# Nanobody substitutions at the surface of a DM13 domain

The target is a DM13 domain-containing protein from an unclassified Leptolyngbya, possibly represented here by a single domain. Its binding site consists mostly of loops, bordered by a little helix and strand.

Target sequence: MSTFSGLEGHTTTGSIGVAVIAGVGGDLAFQNFQTDADTSDLRAYLTIRGDLSKRTVDLGALQQTSGSFNVPFPDDTDISLFNVLIVKSGDRCIGKAHIA

Starting binder, a 119-residue nanobody: QVKLQESGGGLVQPGESLTLSCAVSVRGFDILEMGWYRQAPGKQREMVASITRKLDAEYLDSVKGRFTVSRDNTKNTVKLQMNSLKPEDTAIYYCNADLRRGYDDPEYWGQGTQVTVSS

Backbone model:
């Protein structure tokens, strides 16, 4: 379980865990997530070292923008390739957390 | 110490084929992704093909159907089969690898190999 740190001058807090159920799929479990950034367009990405120019998985718009909630990742995702979750508000990276 | 060595470049005629190869000298590390980038004169370097340790490949749109990337995890070798070569494929081709090293996933580059397709 890893904690968020803020990016680009934002405060982003909470923690993240990975839950995989064999034959069903996997989720990222956000715990006590909170940010001072604009939440109208939050999106999350799985990345290698936080590098959005390399292979990524676009997890889509966050349907819940604070608190504790799960975000699914596609069934064919090799989650072990990725070690940093990036959260963007619009075009700005506002938080990151290590996941591996 | 990690070292990448490319081979297989050269001068060819349009429509011909080349195979590029890159060996990654590493022990005890997991190689997450390997791939090929190219840089033509006066242009920015662009990704041509990449392949994960589970053999999932991605390609630049303009090379799909003509180029095939493959990877031998036993030998830590990545290859690029380039078929139906065109003058616009002329570039220096660079091998690239992303490794898992603790929480750091360092990136390594080869020196490059020239591919020239005459017109």
């Amino acid at each position: 379980m890893s904690t968020f740190s803020g990016l680009e001058g934002h405060t982003t807090t909470g923690s993240i865990g990975v839950a995989v159920i064999a034959g069903v799929g996997g989720d990222l479990a956000f715990q006590n997530f909170q940010t001072d950034a604009d939440t109208s367009d939050l999106r999350a990405y799985l990345t290698i070292r936080g590098d959005l120019s390399k292979r990524t998985v676009d997890l889509g718009a966050l349907q819940q923008t604070s608190g504790s909630f799960n975000v699914p990742f596609p069934d064919d995702t090799d989650i072990s390739l990725f070690n940093v979750l990036i959260v963007k508000s619009g075009d700005r990276c506002i938080g990151k957390a290590h996941i591996a | 110490q990690v070292k990448l060595q490319e081979s297989g470049g050269g001068l060819v005629q349009p429509g011909e084929s080349l195979t590029l190869s890159c060996a990654v000298s590493v022990r005890g590390f997991d190689i997450l992704e390997m791939g090929w980038y190219r840089q033509a004169p006066g242009k920015q370097r662009e990704m041509v093909a990449s392949i994960t340790r589970k053999l999932d490949a991605e390609y630049l749109d303009s090379v799909k159907g003509r180029f095939t990337v493959s990877r031998d995890n036993t030998k830590n070798t990545v290859k690029l089969q380039m078929n139906s070569l065109k003058p616009e494929d002329t570039a220096i081709y660079y091998c690239n690898a992303d490794l898992r090293r603790g929480y750091d996933d360092p990136e390594y580059w080869g020196q490059g190999t020239q591919v020239t397709v005459s017109s």

Numbering runs sequentially along each chain, not by an antibody convention. On the target, one loop carries Ile48, Arg49, Asp51, Ser53, Lys54 and Arg55. A second stretch supplies Asp78, the helical Ser80 and Leu81, Phe82 and the strand residue Asn83.

All structures and binding effects described here are computed predictions, not laboratory results. Each variant is built on the best design so far, the incumbent, and compared with it. Substitutions always refer to the binder.

## Contacts around target Arg55 and Leu81

The first variant combines E33Y in CDR1, S50L in CDR2 and D105Y in CDR3, and the modelled interaction gets weaker. In the starting design, Glu33 forms a salt bridge with target Arg55, and Ser50 hydrogen-bonds to the same arginine. Asp105 touches target Ile48 and hydrogen-bonds to Arg49 and Asn83. The variant has no reliable pose, so the cost cannot be divided among these bulkier, uncharged replacements.

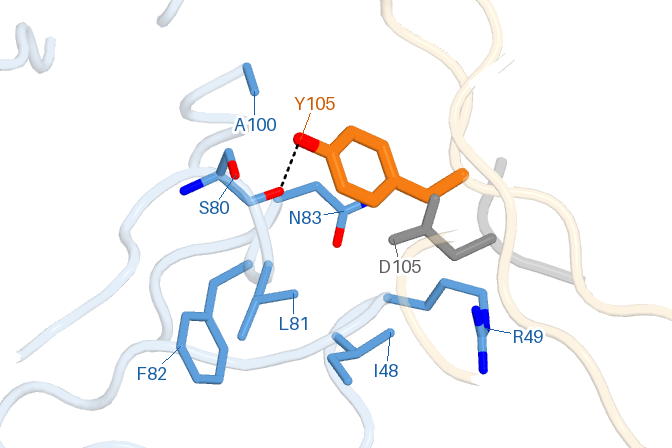
D105Y near target Ile48, Arg49 and Asn83, with the old side chain gray, the new one orange and target residues blue. Dashes in these pictures mark polar contacts in a single prediction; the description keeps to bonds found in a majority of the models.

Y103G, D105E and P106G, all in CDR3, are together predicted to be harmless but bring no gain. Gly103 gives up the tyrosine's packing on target Ala100, while the longer Glu105 forms a salt bridge with target Arg49 and still hydrogen-bonds to Asn83. Position 106 only grazes Arg49 either way. Gains and losses may cancel, and the starting design stays.

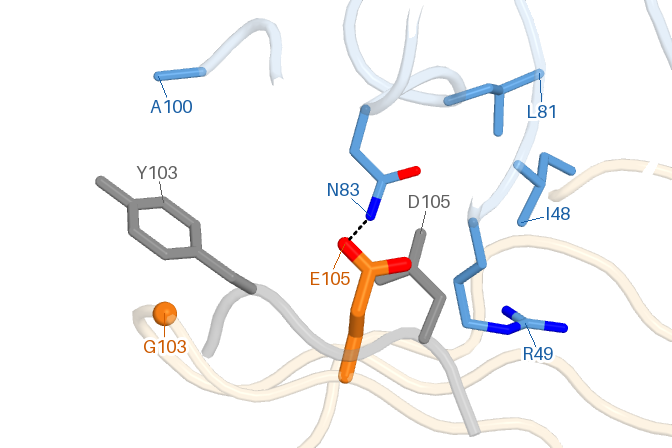
D105E and Y103G beside target Arg49, Asn83 and Ala100.

With L32Y alone, the modelled interaction gets much weaker. Leu32 in CDR1 rests against target Leu81, a simple hydrophobic pairing, whereas the tyrosine variant cannot be placed with confidence. The larger ring may be hard to accommodate in this particular background.

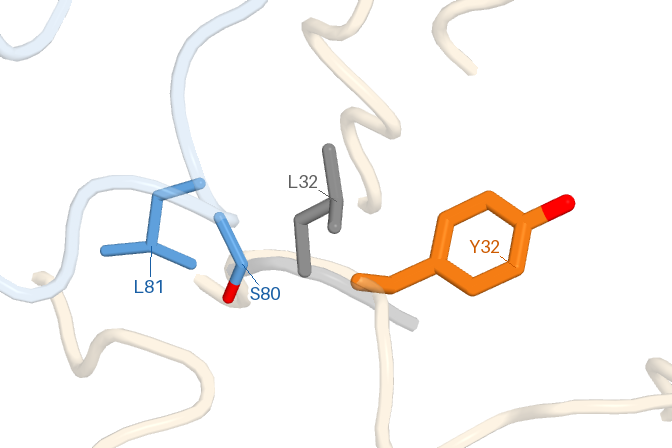
L32Y, laid onto the earlier design's pose, beside target Ser80 and Leu81.

S50L by itself is predicted to be very harmful. Leucine has no hydroxyl to replace the serine's hydrogen bond with target Arg55, and no dependable pose emerges. A small polar residue probably suits the space beside the arginine better than a branched hydrocarbon.

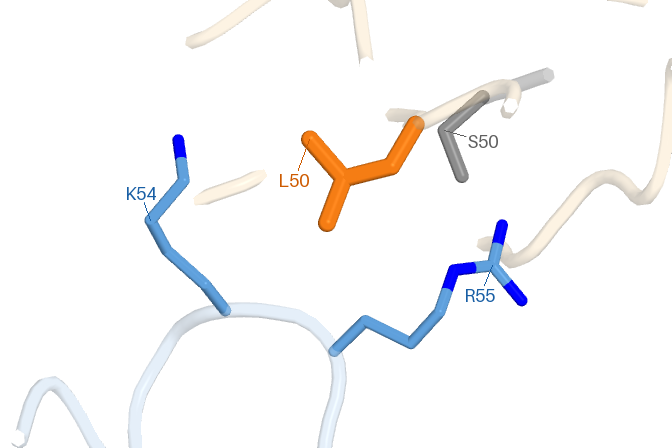
S50L next to target Lys54 and Arg55.

## CDR3 and the target's basic loop

Pairing N96Q with D98W greatly weakens the modelled interaction. Asn96 hydrogen-bonds to target Lys54, and Asp98 forms salt bridges with both Arg49 and Lys54. The variant lengthens the amide, replaces the acid with a large ring and has no trustworthy pose. Lost charge pairing is a plausible cause, although neither substitution is isolated.

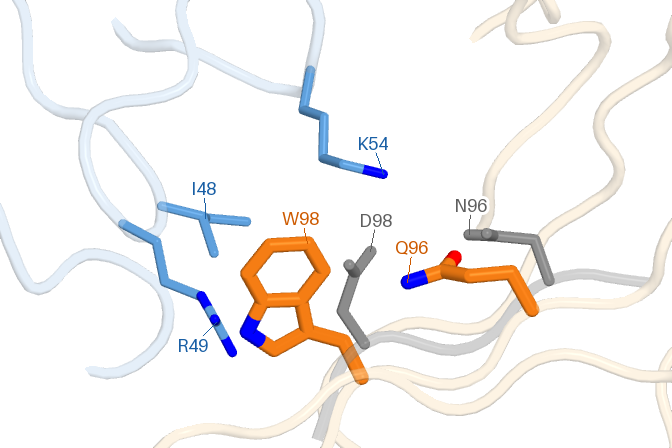
D98W and N96Q near target Ile48, Arg49 and Lys54.

P106L leaves the modelled interaction essentially unchanged. Like proline, leucine only brushes target Arg49. Neighbouring Asp105 trades its backbone hydrogen bond to Arg49 and its packing on Ile48 for an Arg49 salt bridge. Position 106 appears tolerant here, but the substitution is not kept.

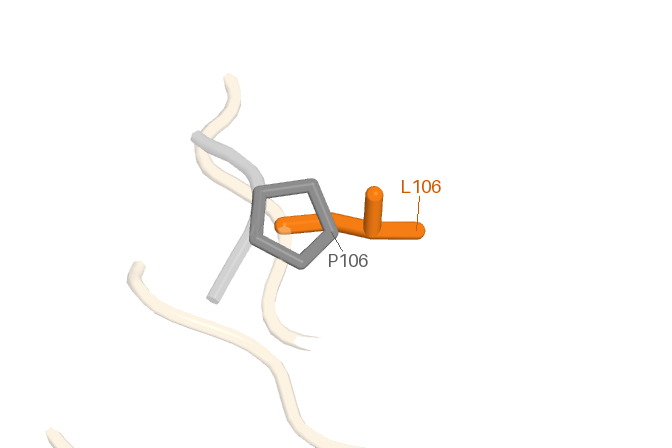
P106L, with no target residue close enough to be drawn.

Together, L99V and Y103D are predicted to be helpful, and this variant becomes the incumbent. Position 99 has no stable target contact before or after. Position 103 exchanges aromatic packing on target Ala100 for a backbone hydrogen bond to Asn83, while binder Arg100 loses its bond to the backbone of target Leu81. Since the new bond uses the main chain, the gain may reflect loop placement more than aspartate's charge.

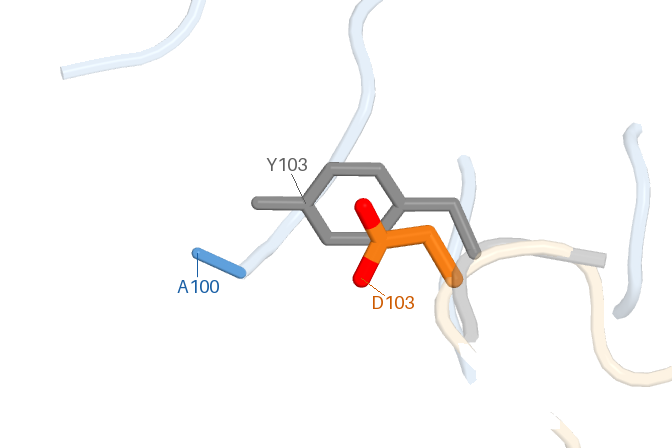
Y103D beside target Ala100.

## CDR1 and its partners across the interface

When L32Y is combined with L55R in CDR2, the modelled interaction gets far weaker. Leu32 still packs against target Leu81 in the incumbent, while binder Leu55 makes no lasting contact. The variant's pose is uncertain. Extra positive charge could be unwelcome near a basic site, but L32Y has already been costly without it, so Arg55 of the binder cannot be singled out.

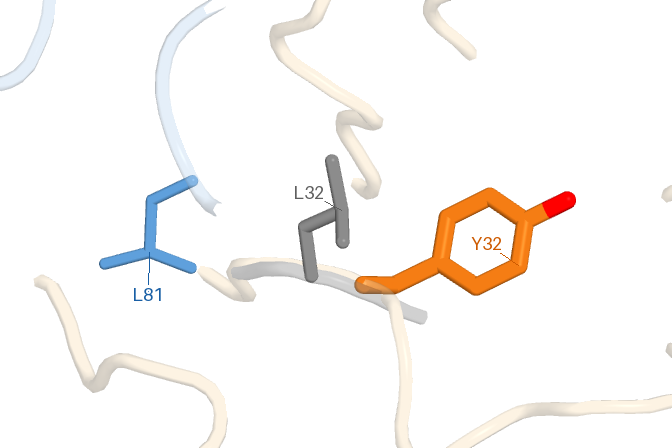
L32Y, laid onto the earlier design's pose, beside target Leu81.

The combination of L32Y, E33D and E107D is predicted to be harmful. The binder shifts: Tyr32 finds no steady partner, and Asp33 loses the glutamate's salt bridge to target Arg55. In CDR3, Asp107 keeps the bridge to target Lys54 but not the one to Arg49. Binder Arg53 also parts from target Asp78. New contacts made by binder Met47 and Asp103 apparently do not repay these losses.

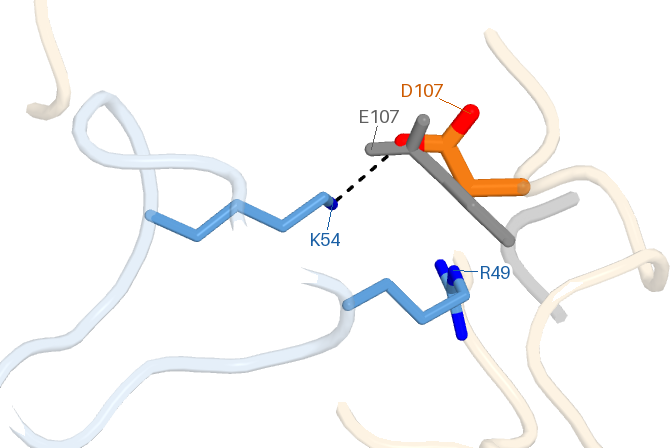
E107D facing target Arg49 and Lys54.

With F29Y, E33D and E107D, the modelled interaction gets stronger, and all three substitutions are carried forward. This time the shorter acids keep their partners: Asp33 pairs with target Arg55, and Asp107 with Arg49 and Lys54. Binder Ser50 adds a backbone hydrogen bond to Arg55 and Arg100 regains its bond to target Leu81, although Leu32 loosens from that leucine. Position 29 in CDR1 makes no steady target contact as either residue, so any contribution from it is probably indirect.

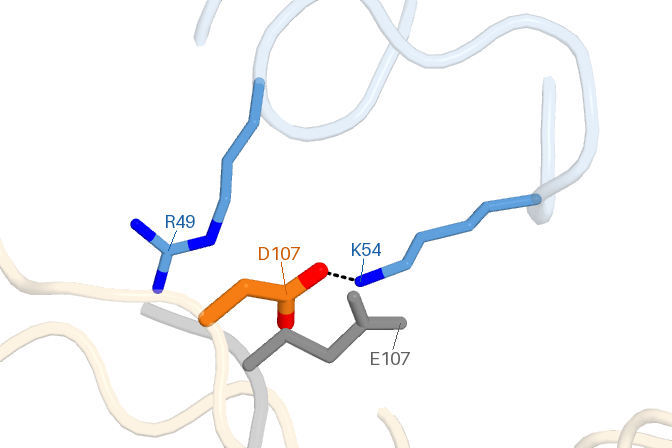
E107D with target Arg49 and Lys54.

## Charged residues facing target Arg49 and Lys54

Introducing N96E and R100E makes the modelled interaction much weaker. Both look reasonable on charge alone, since Glu96 upgrades a hydrogen bond with target Lys54 to a salt bridge, and Glu100 removes a positive charge from beside target Arg49. However, Glu100 scarcely reaches the target, whereas the arginine bonds to the backbone of Leu81 and lies against Asn83. Binder Asp33, Asp107 and Trp109 lose packing too. Charge complementarity seems unable to make up for poorer fit.

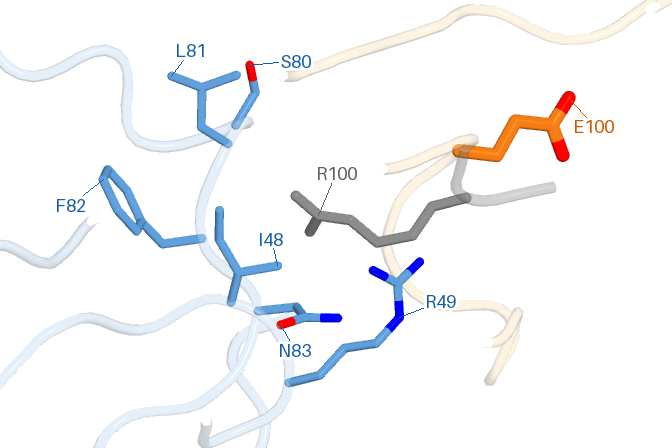
R100E near target Arg49, Ser80, Leu81 and Asn83.

E58K, P106D and D107W are jointly predicted to be very harmful. E58K reverses the charge of a CDR2 residue paired with target Arg55, and D107W removes the acid shared by Arg49 and Lys54. Asp106 replaces a proline that makes little contact. No reliable pose results, plausibly because the basic loop loses acidic partners on both sides.

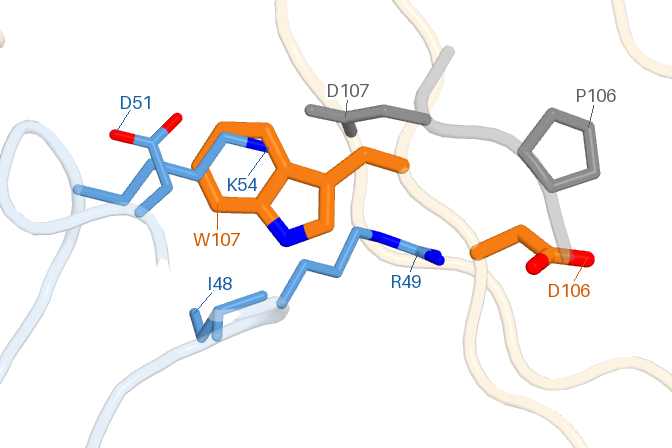
D107W and P106D, laid onto the earlier design's pose, near target Arg49, Asp51 and Lys54.

The single reversion D107E sharply weakens the modelled interaction. Glutamate keeps the salt bridges to target Arg49 and Lys54 and even avoids the aspartate's closeness to target Asp51, so its own contacts do not explain the result. Elsewhere, contacts around target Lys54 rearrange, binder Asp56 loses a salt bridge to Arg55, and Arg100 loses its bond to Leu81. In this background, the shorter acid may seat the whole interface better.

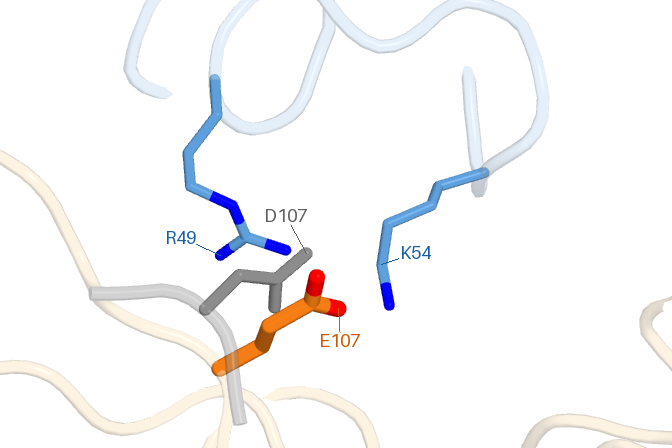
D107E between target Arg49 and Lys54.

For I51V with D98T, the predicted effect is strongly harmful. Position 51 in CDR2 barely meets target Arg55 with either side chain. Thr98 exchanges the aspartate's salt bridge to target Arg49 for a hydrogen bond to Lys54, and binder Asp33, Arg100 and Asp107 lose packing. The missing charge is the more obvious suspect, though an internal effect of Val51 cannot be excluded.

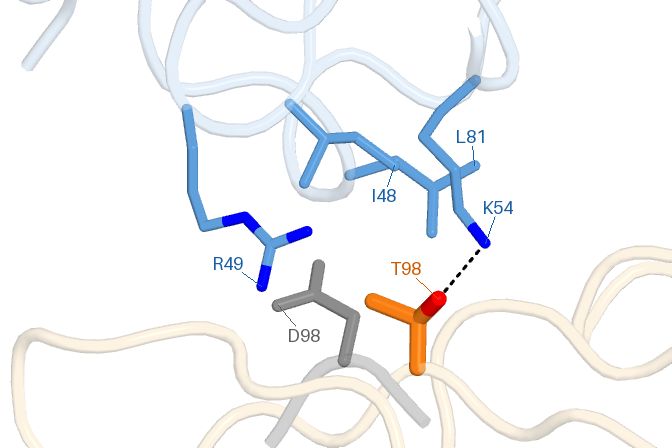
D98T near target Ile48, Arg49 and Lys54.

## CDR1 and CDR3 around target Ile48 and Leu81

Applied alone to the current incumbent, L32Y makes the modelled interaction stronger and is kept. Leu32 by now only skims target Ser80 and Leu81, and the larger tyrosine packs against both. Binder Asp33 and Asp98 gain contact with target Ile48, and the Val99 backbone bonds to Arg49, although binder Arg53 loses its bridge to Asp78.

The same substitution can thus have opposite predicted effects in different backgrounds. This design differs from the earlier L32Y, E33D and E107D variant only by Tyr29, which suggests that Tyr29 helps position CDR1 so that the ring at position 32 fits.

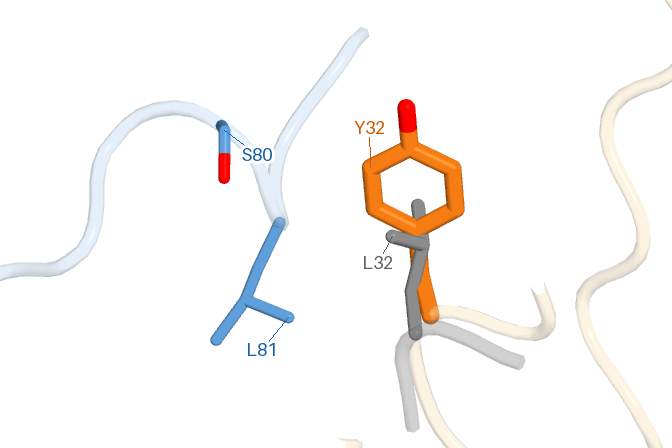
L32Y beside target Ser80 and Leu81.

D33A is predicted to be very harmful. Asp33 packs against target Ile48 and Arg55 and forms a salt bridge with the latter, whereas alanine holds no steady contact. Binder Thr52, Arg53 and Val99 lose interactions as well, suggesting that this acid steadies the surrounding interface.

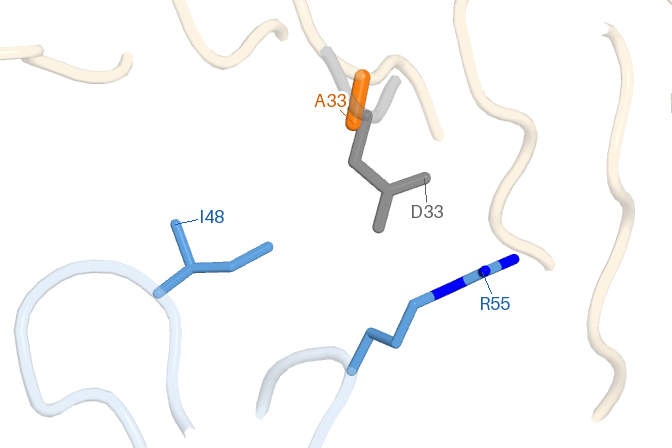
D33A near target Ile48 and Arg55.

The modelled interaction also gets far weaker with D98L, V99N and D107A. The variant removes the acids that pair with target Arg49, one of which also serves Lys54, and alters the residue whose backbone bonds to Arg49. It cannot be posed reliably. Leucine might suit nearby target Ile48, but cannot supply the missing charge.

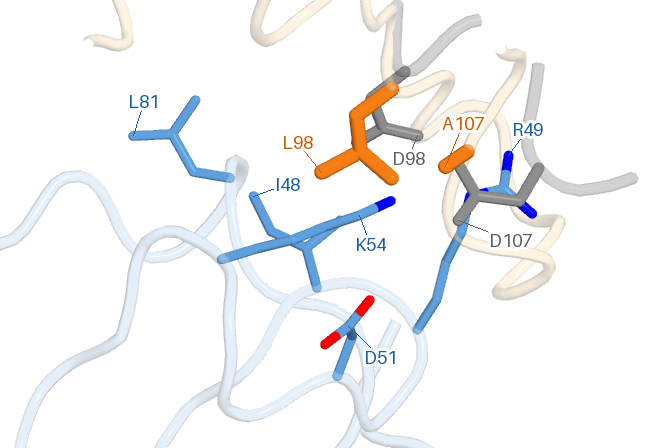
D107A and D98L, laid onto the earlier design's pose, near target Ile48, Arg49 and Lys54.

Combining D98S, R100Q and P106F is predicted to be severely harmful, and leaves no dependable pose. Serine cannot reproduce the salt bridge from Asp98 to target Arg49. Glutamine is shorter than Arg100, which reaches the backbone of target Ser80 and Leu81, and phenylalanine replaces a proline whose backbone now bonds to Arg49. Any of these could contribute.

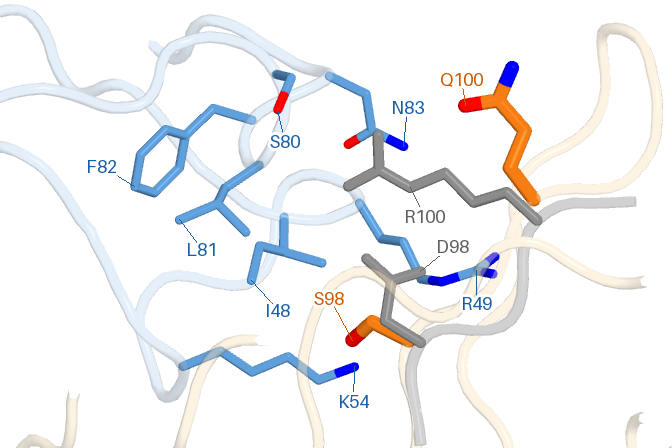
R100Q and D98S, laid onto the earlier design's pose, near target Arg49, Ser80, Leu81 and Asn83.

## What the target wants from a binder

The best design carries F29Y, L32Y, E33D, L99V, Y103D and E107D. Its modelled interaction is much stronger than that of the starting nanobody, and its interface is predicted with confidence.

Final sequence: QVKLQESGGGLVQPGESLTLSCAVSVRGYDIYDMGWYRQAPGKQREMVASITRKLDAEYLDSVKGRFTVSRDNTKNTVKLQMNSLKPEDTAIYYCNADVRRGDDDPDYWGQGTQVTVSS

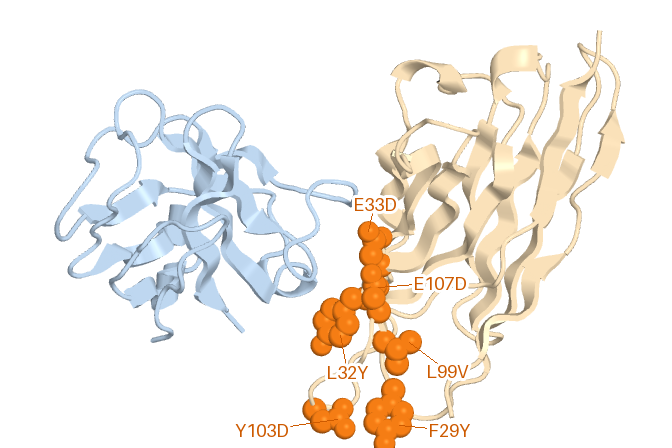
The final complex, with the target pale blue, the binder pale orange and side chains that differ from the start shown as orange spheres.

The predictions favor acidic side chains around the target's basic loop. Binder Asp33, Asp56 and Glu58 surround target Arg55, with the small, polar Ser50 adding hydrogen bonds. Binder Asp98 and Asp107 engage target Arg49, and Asp107 also pairs with target Lys54, supported by Asn96 and the framework residues Tyr37, Met47 and Trp109. Length matters as well as charge, with aspartate preferred to glutamate at position 107 in the background where the two are compared directly.

Along the target's other stretch, the predictions favor keeping binder Lys54 opposite Asp78, Arg53 beside Ser80, and Arg100 within reach of the Ser80 and Leu81 backbone. Tyr32 improves packing there, but is predicted to help only in the design that also carries Tyr29. Positions 103, 105 and 106 appear more adaptable, at least in the starting background.

The changes to avoid are removing the acid at position 33 and placing a bulky hydrophobic residue at position 50. Every variant that gives up the acid at 58, 98 or 107 also fares badly in the predictions, although always alongside other substitutions. Added negative charge is not enough in itself: the models favor acids that meet the basic residues while preserving the packing and backbone hydrogen bonds around them.